# Editing a minibinder against All7681

The starting design is a 63-residue minibinder that rests mainly on two helices against its target, the All7681 protein from the Terrabacteria group.

Target sequence: MMPFNPPPEPRNFDEKVRQPGNAWLEKNPDPKKGTRDYWSPFKSSLADGFNNLCGYSVMYEPVGTVDHYRSRENYRNLAYEWSNLRFASAWINSSKGTLDDQVLDPFDLGED

Starting design: SRKAIALILVGLISNEMKKRGYKPLDVLKAANKIRRAYKSGDDKIYKKVIKEAIKLYEDLLKQ

The two are predicted to dock like this:
């Protein structure tokens, strides 16, 4: 299948990322506290779902990074959601930043 | 498929643009145009944008 269909959420993502991440946010409600990294151990699962292609540039990334499609700064409630994660090159991710409205979702927006 | 062709072109164009010192935002803008074309569902828009993308790729190779 084409690399940009949403990959299935890993079985242990809820236990390892969603629950502890959202608990952390509850204890740290000030947005200026940022987010704690619970998602990095799941980079390889995300990369597999993207066939090691950057979701935005479609270039091969043997390493890559985890990107929050909706930025952690503006969408803290989505920071620990699998559906908000994309595999991306560090080069692209560094320029995307908080420019949420200038980047199209690599996933199809509607059901085709 | 249309999506496969479009994504291959995005990757090819992105790679050549990066090699030539284009900024990541410029690469994203080019990729977005191609994505909009296949997501539109409009055959005429798709064919036009793919033709333009092929020309862009050829022009990049000549730089």
């Amino acid at each position: 299948m084409m690399p940009f269909n949403p990959p299935p959420e890993p079985r242990n993502f809820d236990e390892k990322v969603r629950q502890p991440g959202n608990a952390w946010l509850e204890k740290n409600p000030d947005p200026k506290k940022g987010t704690r990294d619970y998602w990095s151990p799941f980079k390889s699962s995300l990369a597999d779902g993207f066939n090691n292609l950057c979701g935005y540039s479609v270039m091969y990334e043997p390493v890559g990074t985890v990107d929050h499609y909706r930025s952690r700064e503006n969408y803290r409630n989505l920071a620990y959601e699998w559906s908000n994660l994309r595999f991306a090159s560090a080069w692209i991710n560094s320029s995307k930043g908080t420019l949420d409205d200038q980047v199209l979702d690599p996933f199809d927006l509607g059901e085709d | 498929s249309r999506k496969a062709i479009a994504l291959i072109l995005v990757g090819l164009i992105s790679n050549e643009m990066k090699k030539r010192g284009y900024k990541p935002l410029d690469v994203l803008k080019a990729a977005n145009k191609i994505r909009r074309a296949y997501k539109s569902g409009d055959d005429k828009i798709y064919k036009k944008v793919i033709k333009e993308a092929i020309k862009l790729y050829e022009d990049l190779l000549k730089q």

Helix 1 runs past the target's P3 and F4 and along its loop from S57 to M59. Helix 2 reaches from the target's helical W91 and I92, past Y56, to the loop around L104 and D108.

Nothing here is measured: every structure is computed, and every effect on binding is a judgment of the modelled interface. Each round edits the best design so far, called the template.

## Round 1: L7H

True or false: L7H makes the design a weaker binder. True, it is predicted to bind more weakly, so the template stays.

In helix 1, L7 lies against the target's P3, F4 and V58. Histidine keeps F4 and V58 but trades P3 for M2. In this setting, its more polar ring may suit the greasy patch less well.

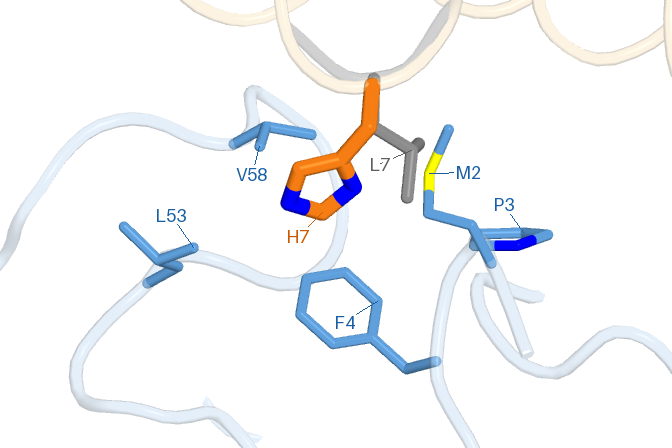
L7H near the target's M2, P3, F4 and V58, with the old side chain gray, the new one orange and target residues blue. These views use one predicted model apiece and draw its polar contacts as dashes; the text follows the consensus of the predictions, so the two can differ.

## Round 2: L28A

Does L28A improve binding? No, predicted binding worsens, and leucine is kept.

L28, in helix 2, nestles against the target's Y56 and I92. Alanine reaches neither and only grazes the target's V103, probably leaving a hydrophobic space unfilled.

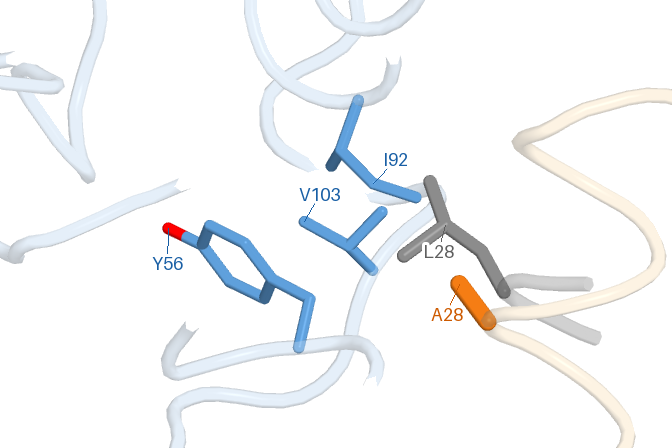
L28A with the target's Y56, I92 and V103.

## Round 3: K39Y

Does K39Y undermine what the template does well? Yes, it is expected to weaken binding, and is dropped.

K39, in helix 2, hydrogen-bonds to the backbone of the target's D105. Tyrosine keeps that bond and adds contact with the target's D108. The contacts don't explain the setback, though losing a positive charge beside an acidic loop may matter.

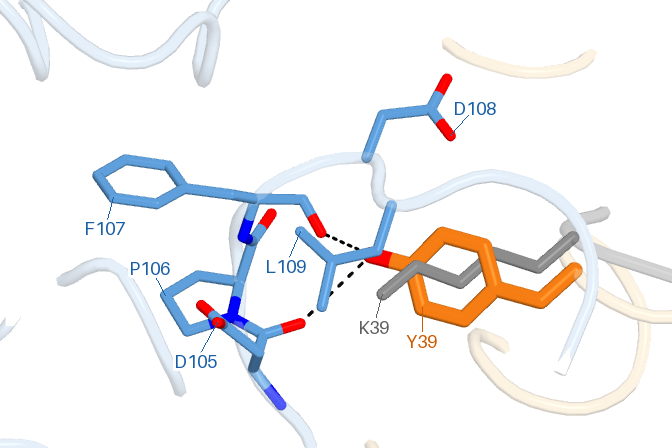
K39Y beside the target's loop from D105 to L109.

## Round 4: S14K

True or false: S14K weakens binding. True, predicted binding is far weaker, and serine stays.

S14, in helix 1, hydrogen-bonds to the backbone of the target's S57 and sits against S57 and M59. With lysine, the binder cannot be placed reliably. A long side chain plausibly has no room here.

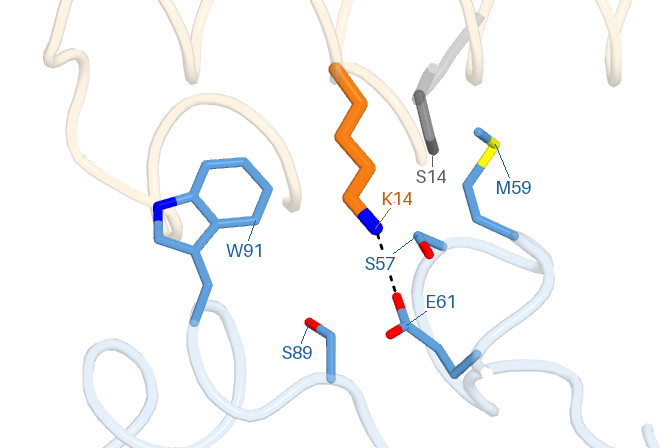
S14K near the target's S57, M59 and W91.

## Round 5: Y38K

Does Y38K improve binding? Yes, the prediction improves, and this design becomes the template.

Y38, in helix 2, only brushes the target's P106 and D108. Lysine lies along the target's L109, hydrogen-bonds to the backbone of L109 and E111, and forms a salt bridge with D112. Its flexible, positive side chain seems well matched to this acidic tail.

The binder's K3, L7 and R35 also gain contact with L109, while L7 loses the target's V58 and K39 loses its bond to the target's D105.

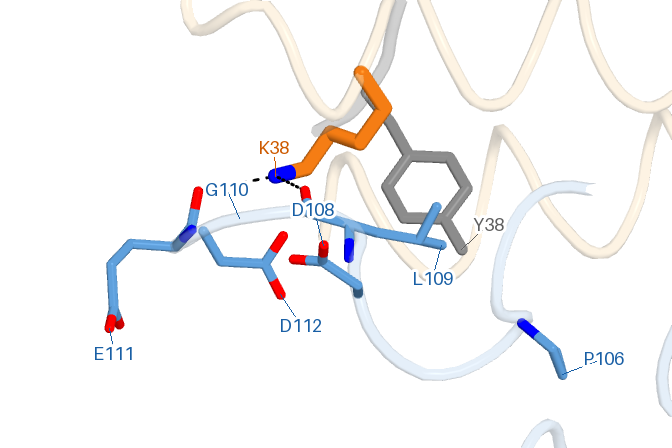
Y38K with the target's L109, G110, E111 and D112.

## Round 6: K38D

Does K38D undermine the template? Yes, modelled binding declines, so lysine remains.

The backbone bonds and salt bridge of K38 vanish, and aspartate finds no lasting contact. The binder's K3 also loses hydrogen bonds to the target's F4 and D112. A short, negative side chain probably lacks both the reach and the charge for the tail.

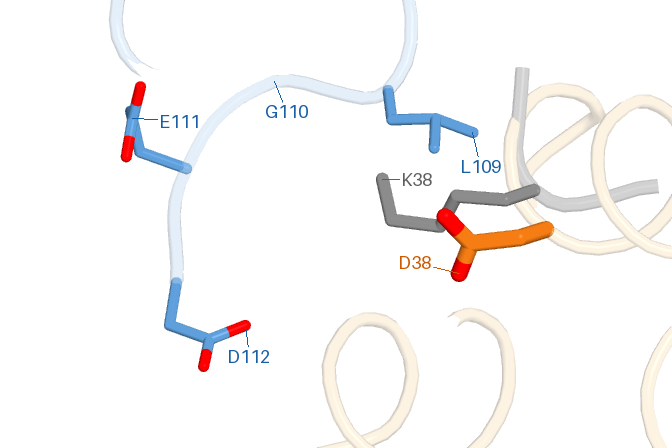
K38D beside the target's tail from L109 to D112.

## Round 7: G11I

True or false: G11I makes a weaker binder. True, it is predicted to be much weaker, and glycine is retained.

G11, in helix 1, skims the target's S57, V58 and M59. Isoleucine contacts V58, but the binder's V10 loses S57 and its N15 loses M59. The branched side chain may prop the helix away from a loop that glycine lets it approach.

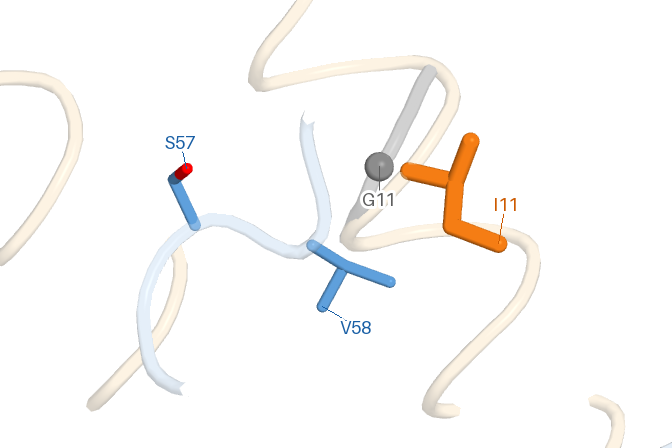
G11I facing the target's S57 and V58.

## Round 8: N15T

Does N15T improve binding? Yes, computed binding is better, and T15 joins the template.

N15, in helix 1, rests on the target's M59, which threonine hardly reaches. Elsewhere, the binder's I8 gains the target's M1, and its K3 loses a bond to the backbone of the target's F4. These shifts offer no clear explanation for the gain.

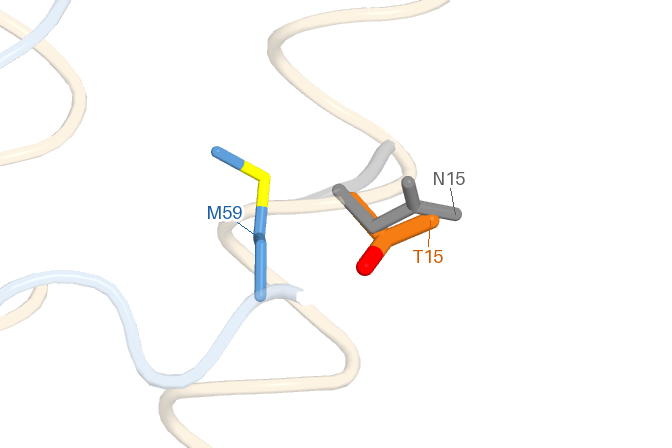
N15T next to the target's M59.

## Round 9: K39E

Does K39E undermine the template? Yes, predicted binding suffers, and the edit is set aside.

In this template, K39 touches the target's D108 and L109 and forms a salt bridge with D108. Glutamate puts a negative charge beside that aspartate, likely turning attraction into repulsion. Both this round and K39Y point to the value of a positive charge.

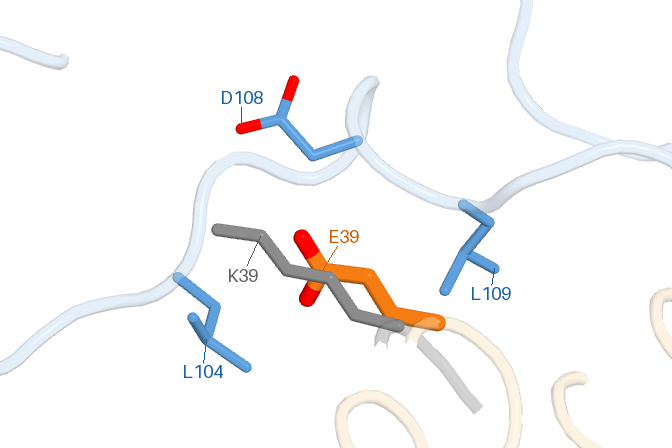
K39E near the target's L104, D108 and L109.

## Round 10: S14N

True or false: S14N weakens the design's hold. True, the expected hold is far weaker, so the template is unchanged.

Like serine, asparagine bonds to the backbone of the target's S57 and touches S57 and M59. The contacts therefore don't account for the drop, although even modest extra bulk may be hard to fit.

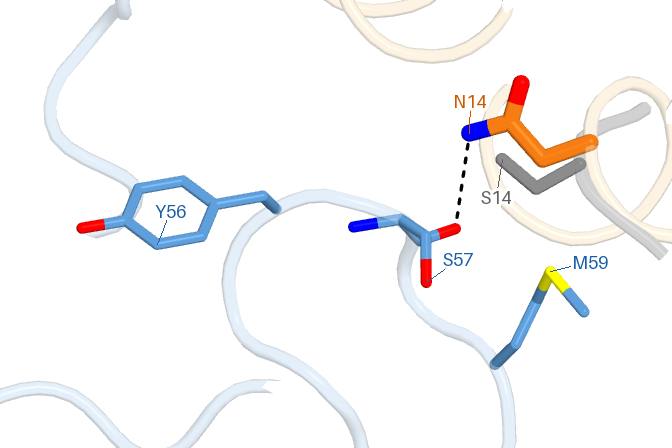
S14N with the target's Y56, S57 and M59.

## Round 11: S14P

Does S14P improve binding? No, the prediction is much worse, and serine again stays.

The contacts with the target's S57 and M59 give way to an uncertain placement of the whole binder. Proline has no hydroxyl to offer and tends to disrupt helices. Alongside lysine and asparagine, it suggests that this site needs a small hydrogen-bond donor on an intact helix.

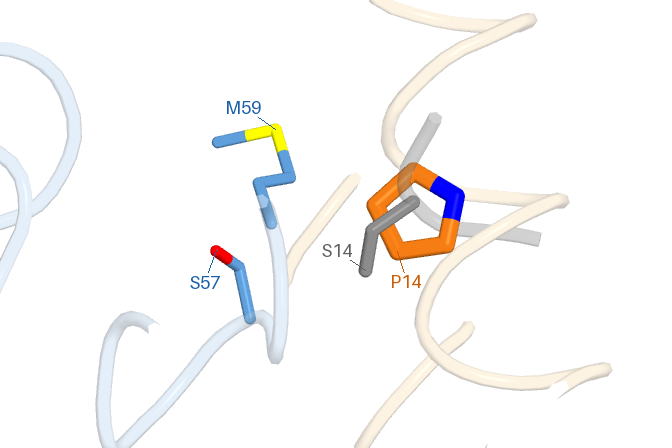
S14P beside the target's S57 and M59.

## Round 12: L28N

Does L28N undermine the template? Yes, predicted binding falls sharply, and leucine remains.

L28 now sits against the target's Y56, I92 and S95, whereas asparagine merely brushes Y56 and V103. As with alanine, hydrophobic packing is lost, and a polar amide may be an added burden in oily surroundings.

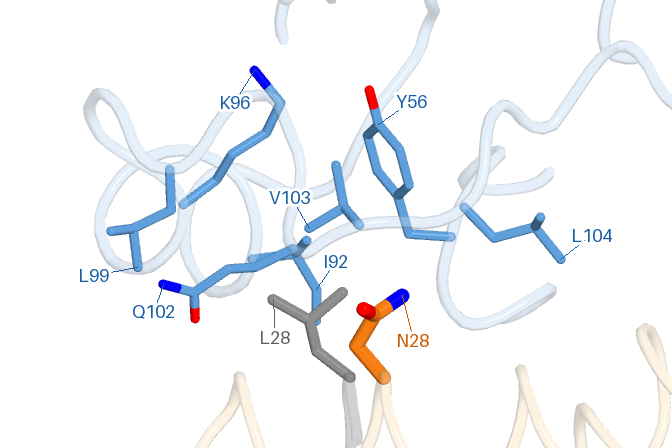
L28N among the target's Y56, I92, L99 and V103.

## Round 13: A4M, L7H, V10I and L25M

True or false: A4M, L7H, V10I and L25M together make a weaker binder. False, the design is predicted to bind more strongly, and all four enter the template.

In helix 1, A4M trades contact with the target's F4 for M2 and P3. L7H keeps the target's M2 and F4, gives up L109, adds M1, P3 and V58, and hydrogen-bonds to the backbone of M2. V10I retains the target's S57 and V58. In helix 2, L25M adds the target's T98 to its contact with L99. The binder's K38 also gains a bond to the backbone of the target's G110.

Broader coverage of the target's N-terminus may help, but no single edit can take the credit. L7H alone fared worse on the starting design, so its effect may depend on context, or the other edits may outweigh it.

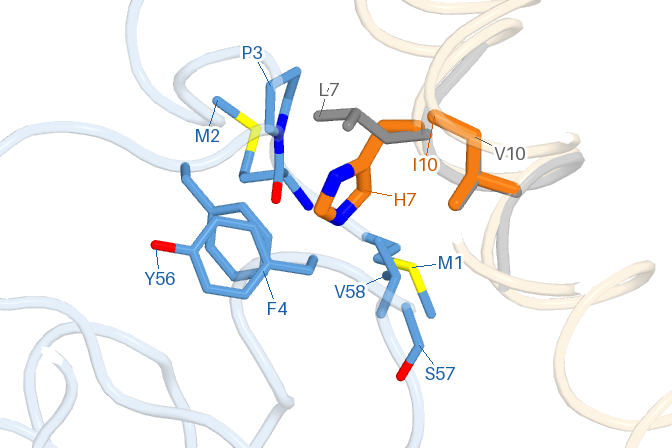
L7H and V10I with the target's M1 to F4, S57 and V58.

## Round 14: P24N

Does P24N improve binding? No, it is roughly neutral in the prediction, and proline is kept.

P24, in helix 2, leans on the target's W91, I92 and S95. Asparagine loses I92 but hydrogen-bonds to S94 and the backbone of W91. The binder's N32 meanwhile loses its bond to the target's Q102. Gains and losses appear to cancel.

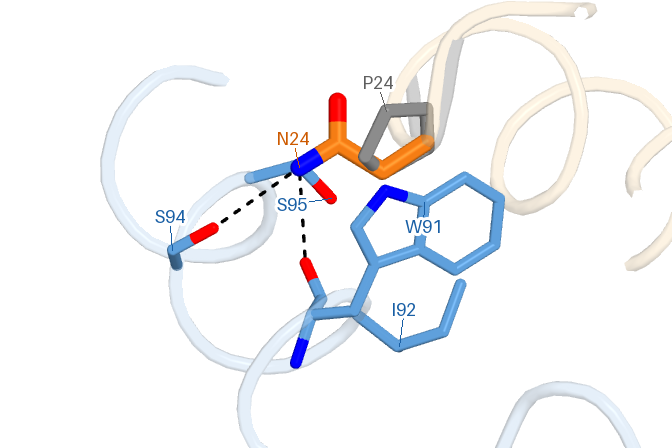
P24N with the target's W91, I92, S94 and S95.

## Round 15: V27M

Does V27M undermine the template? Yes, modelled binding is weaker, so valine stays.

V27, in helix 2, meets the target's W91 and I92. Methionine keeps both and adds S57, but the binder's L28 loses the target's K96. The longer side chain may disturb a fit that is already snug.

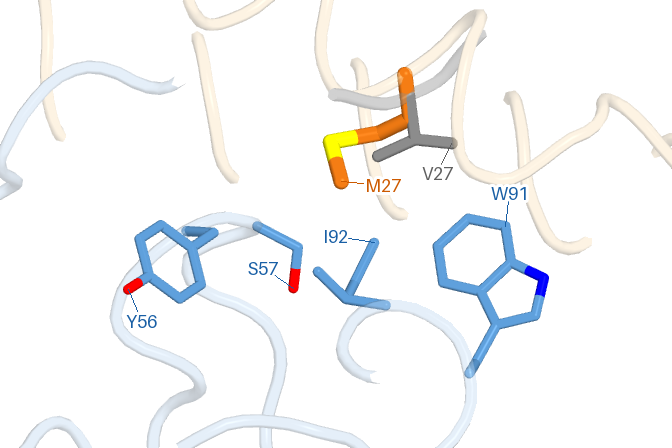
V27M near the target's S57, W91 and I92.

## Round 16: Y22F

True or false: Y22F weakens binding. False, predicted binding barely shifts, and the template keeps tyrosine.

Position 22 lies in a binder loop, where either ring only grazes the target's W91. The hydroxyl seems to contribute little to the interface.

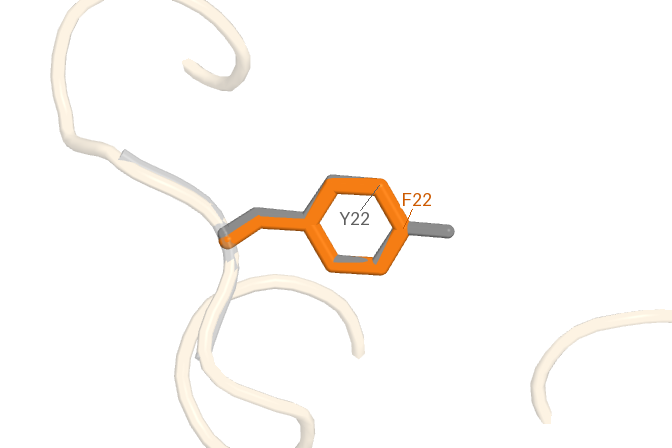
Y22F, with no target residue close enough to be drawn.

## Round 17: M4K, P24K, V27N and K39E

Do M4K, P24K, V27N and K39E together improve binding? No, expected binding is far worse, and none is carried forward.

In the template, M4 meets the target's M2 and P3, P24 and V27 cover the target's W91 and I92, and K39 pairs with the target's D108. The variant has no dependable modelled position. It plausibly suffers from putting charged or polar groups on hydrophobic surfaces while reversing a useful charge. Only K39E has been tried alone, so the blame cannot be apportioned.

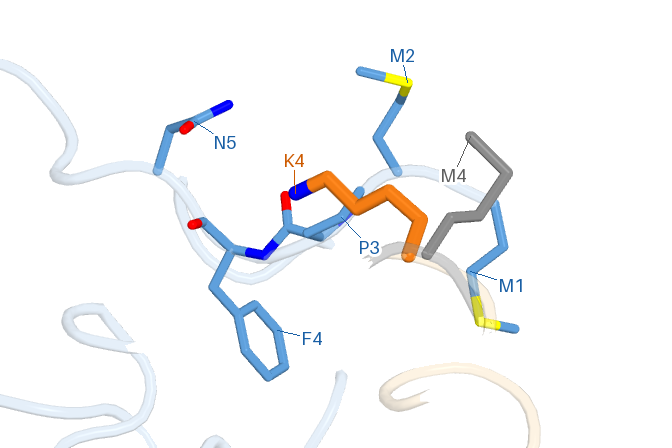
M4K near the target's M1 to N5, with the variant laid onto the earlier design's pose.

## The final design

The best design comes from round 13 and carries A4M, L7H, V10I, N15T, L25M and Y38K. It is predicted to bind far better than the start, with a confidently modelled interface.

Final sequence: SRKMIAHILIGLISTEMKKRGYKPMDVLKAANKIRRAKKSGDDKIYKKVIKEAIKLYEDLLKQ

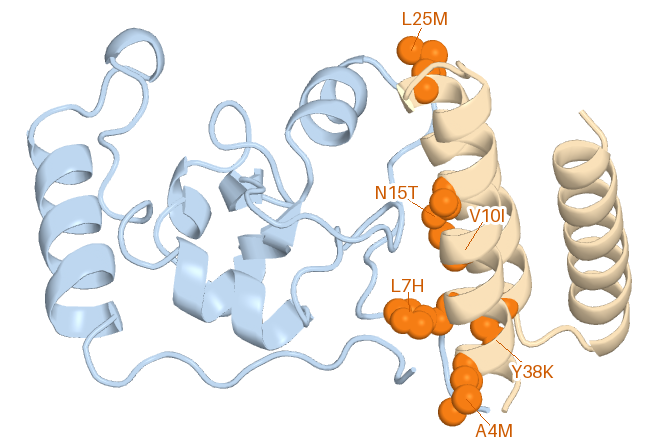
The final complex, with the target pale blue, the binder pale orange and side chains that differ from the start as orange spheres.

## What this target wants

The predictions favor positive side chains facing the target's acidic tail: lysine at binder position 38 for D112 and the nearby backbone, and at 39 for D108. Acidic replacements fare worse at both.

Against the target's S57 to M59 loop, they favor staying small, with glycine at binder position 11 and serine at 14. Added bulk at either, or proline at 14, is best avoided.

Around the target's Y56, W91 and I92, they favor well-fitted hydrophobic residues: leucine at binder position 28, rather than something small or polar, and compact valine at 27. Binder positions 22 and 24 tolerate phenylalanine and asparagine respectively.

The binder's M4, H7, I10 and M25 are favored only as a set, and T15 for unclear reasons. Its N32 and R35 hydrogen-bond to the target's backbone in the final model, but remain untested by edits.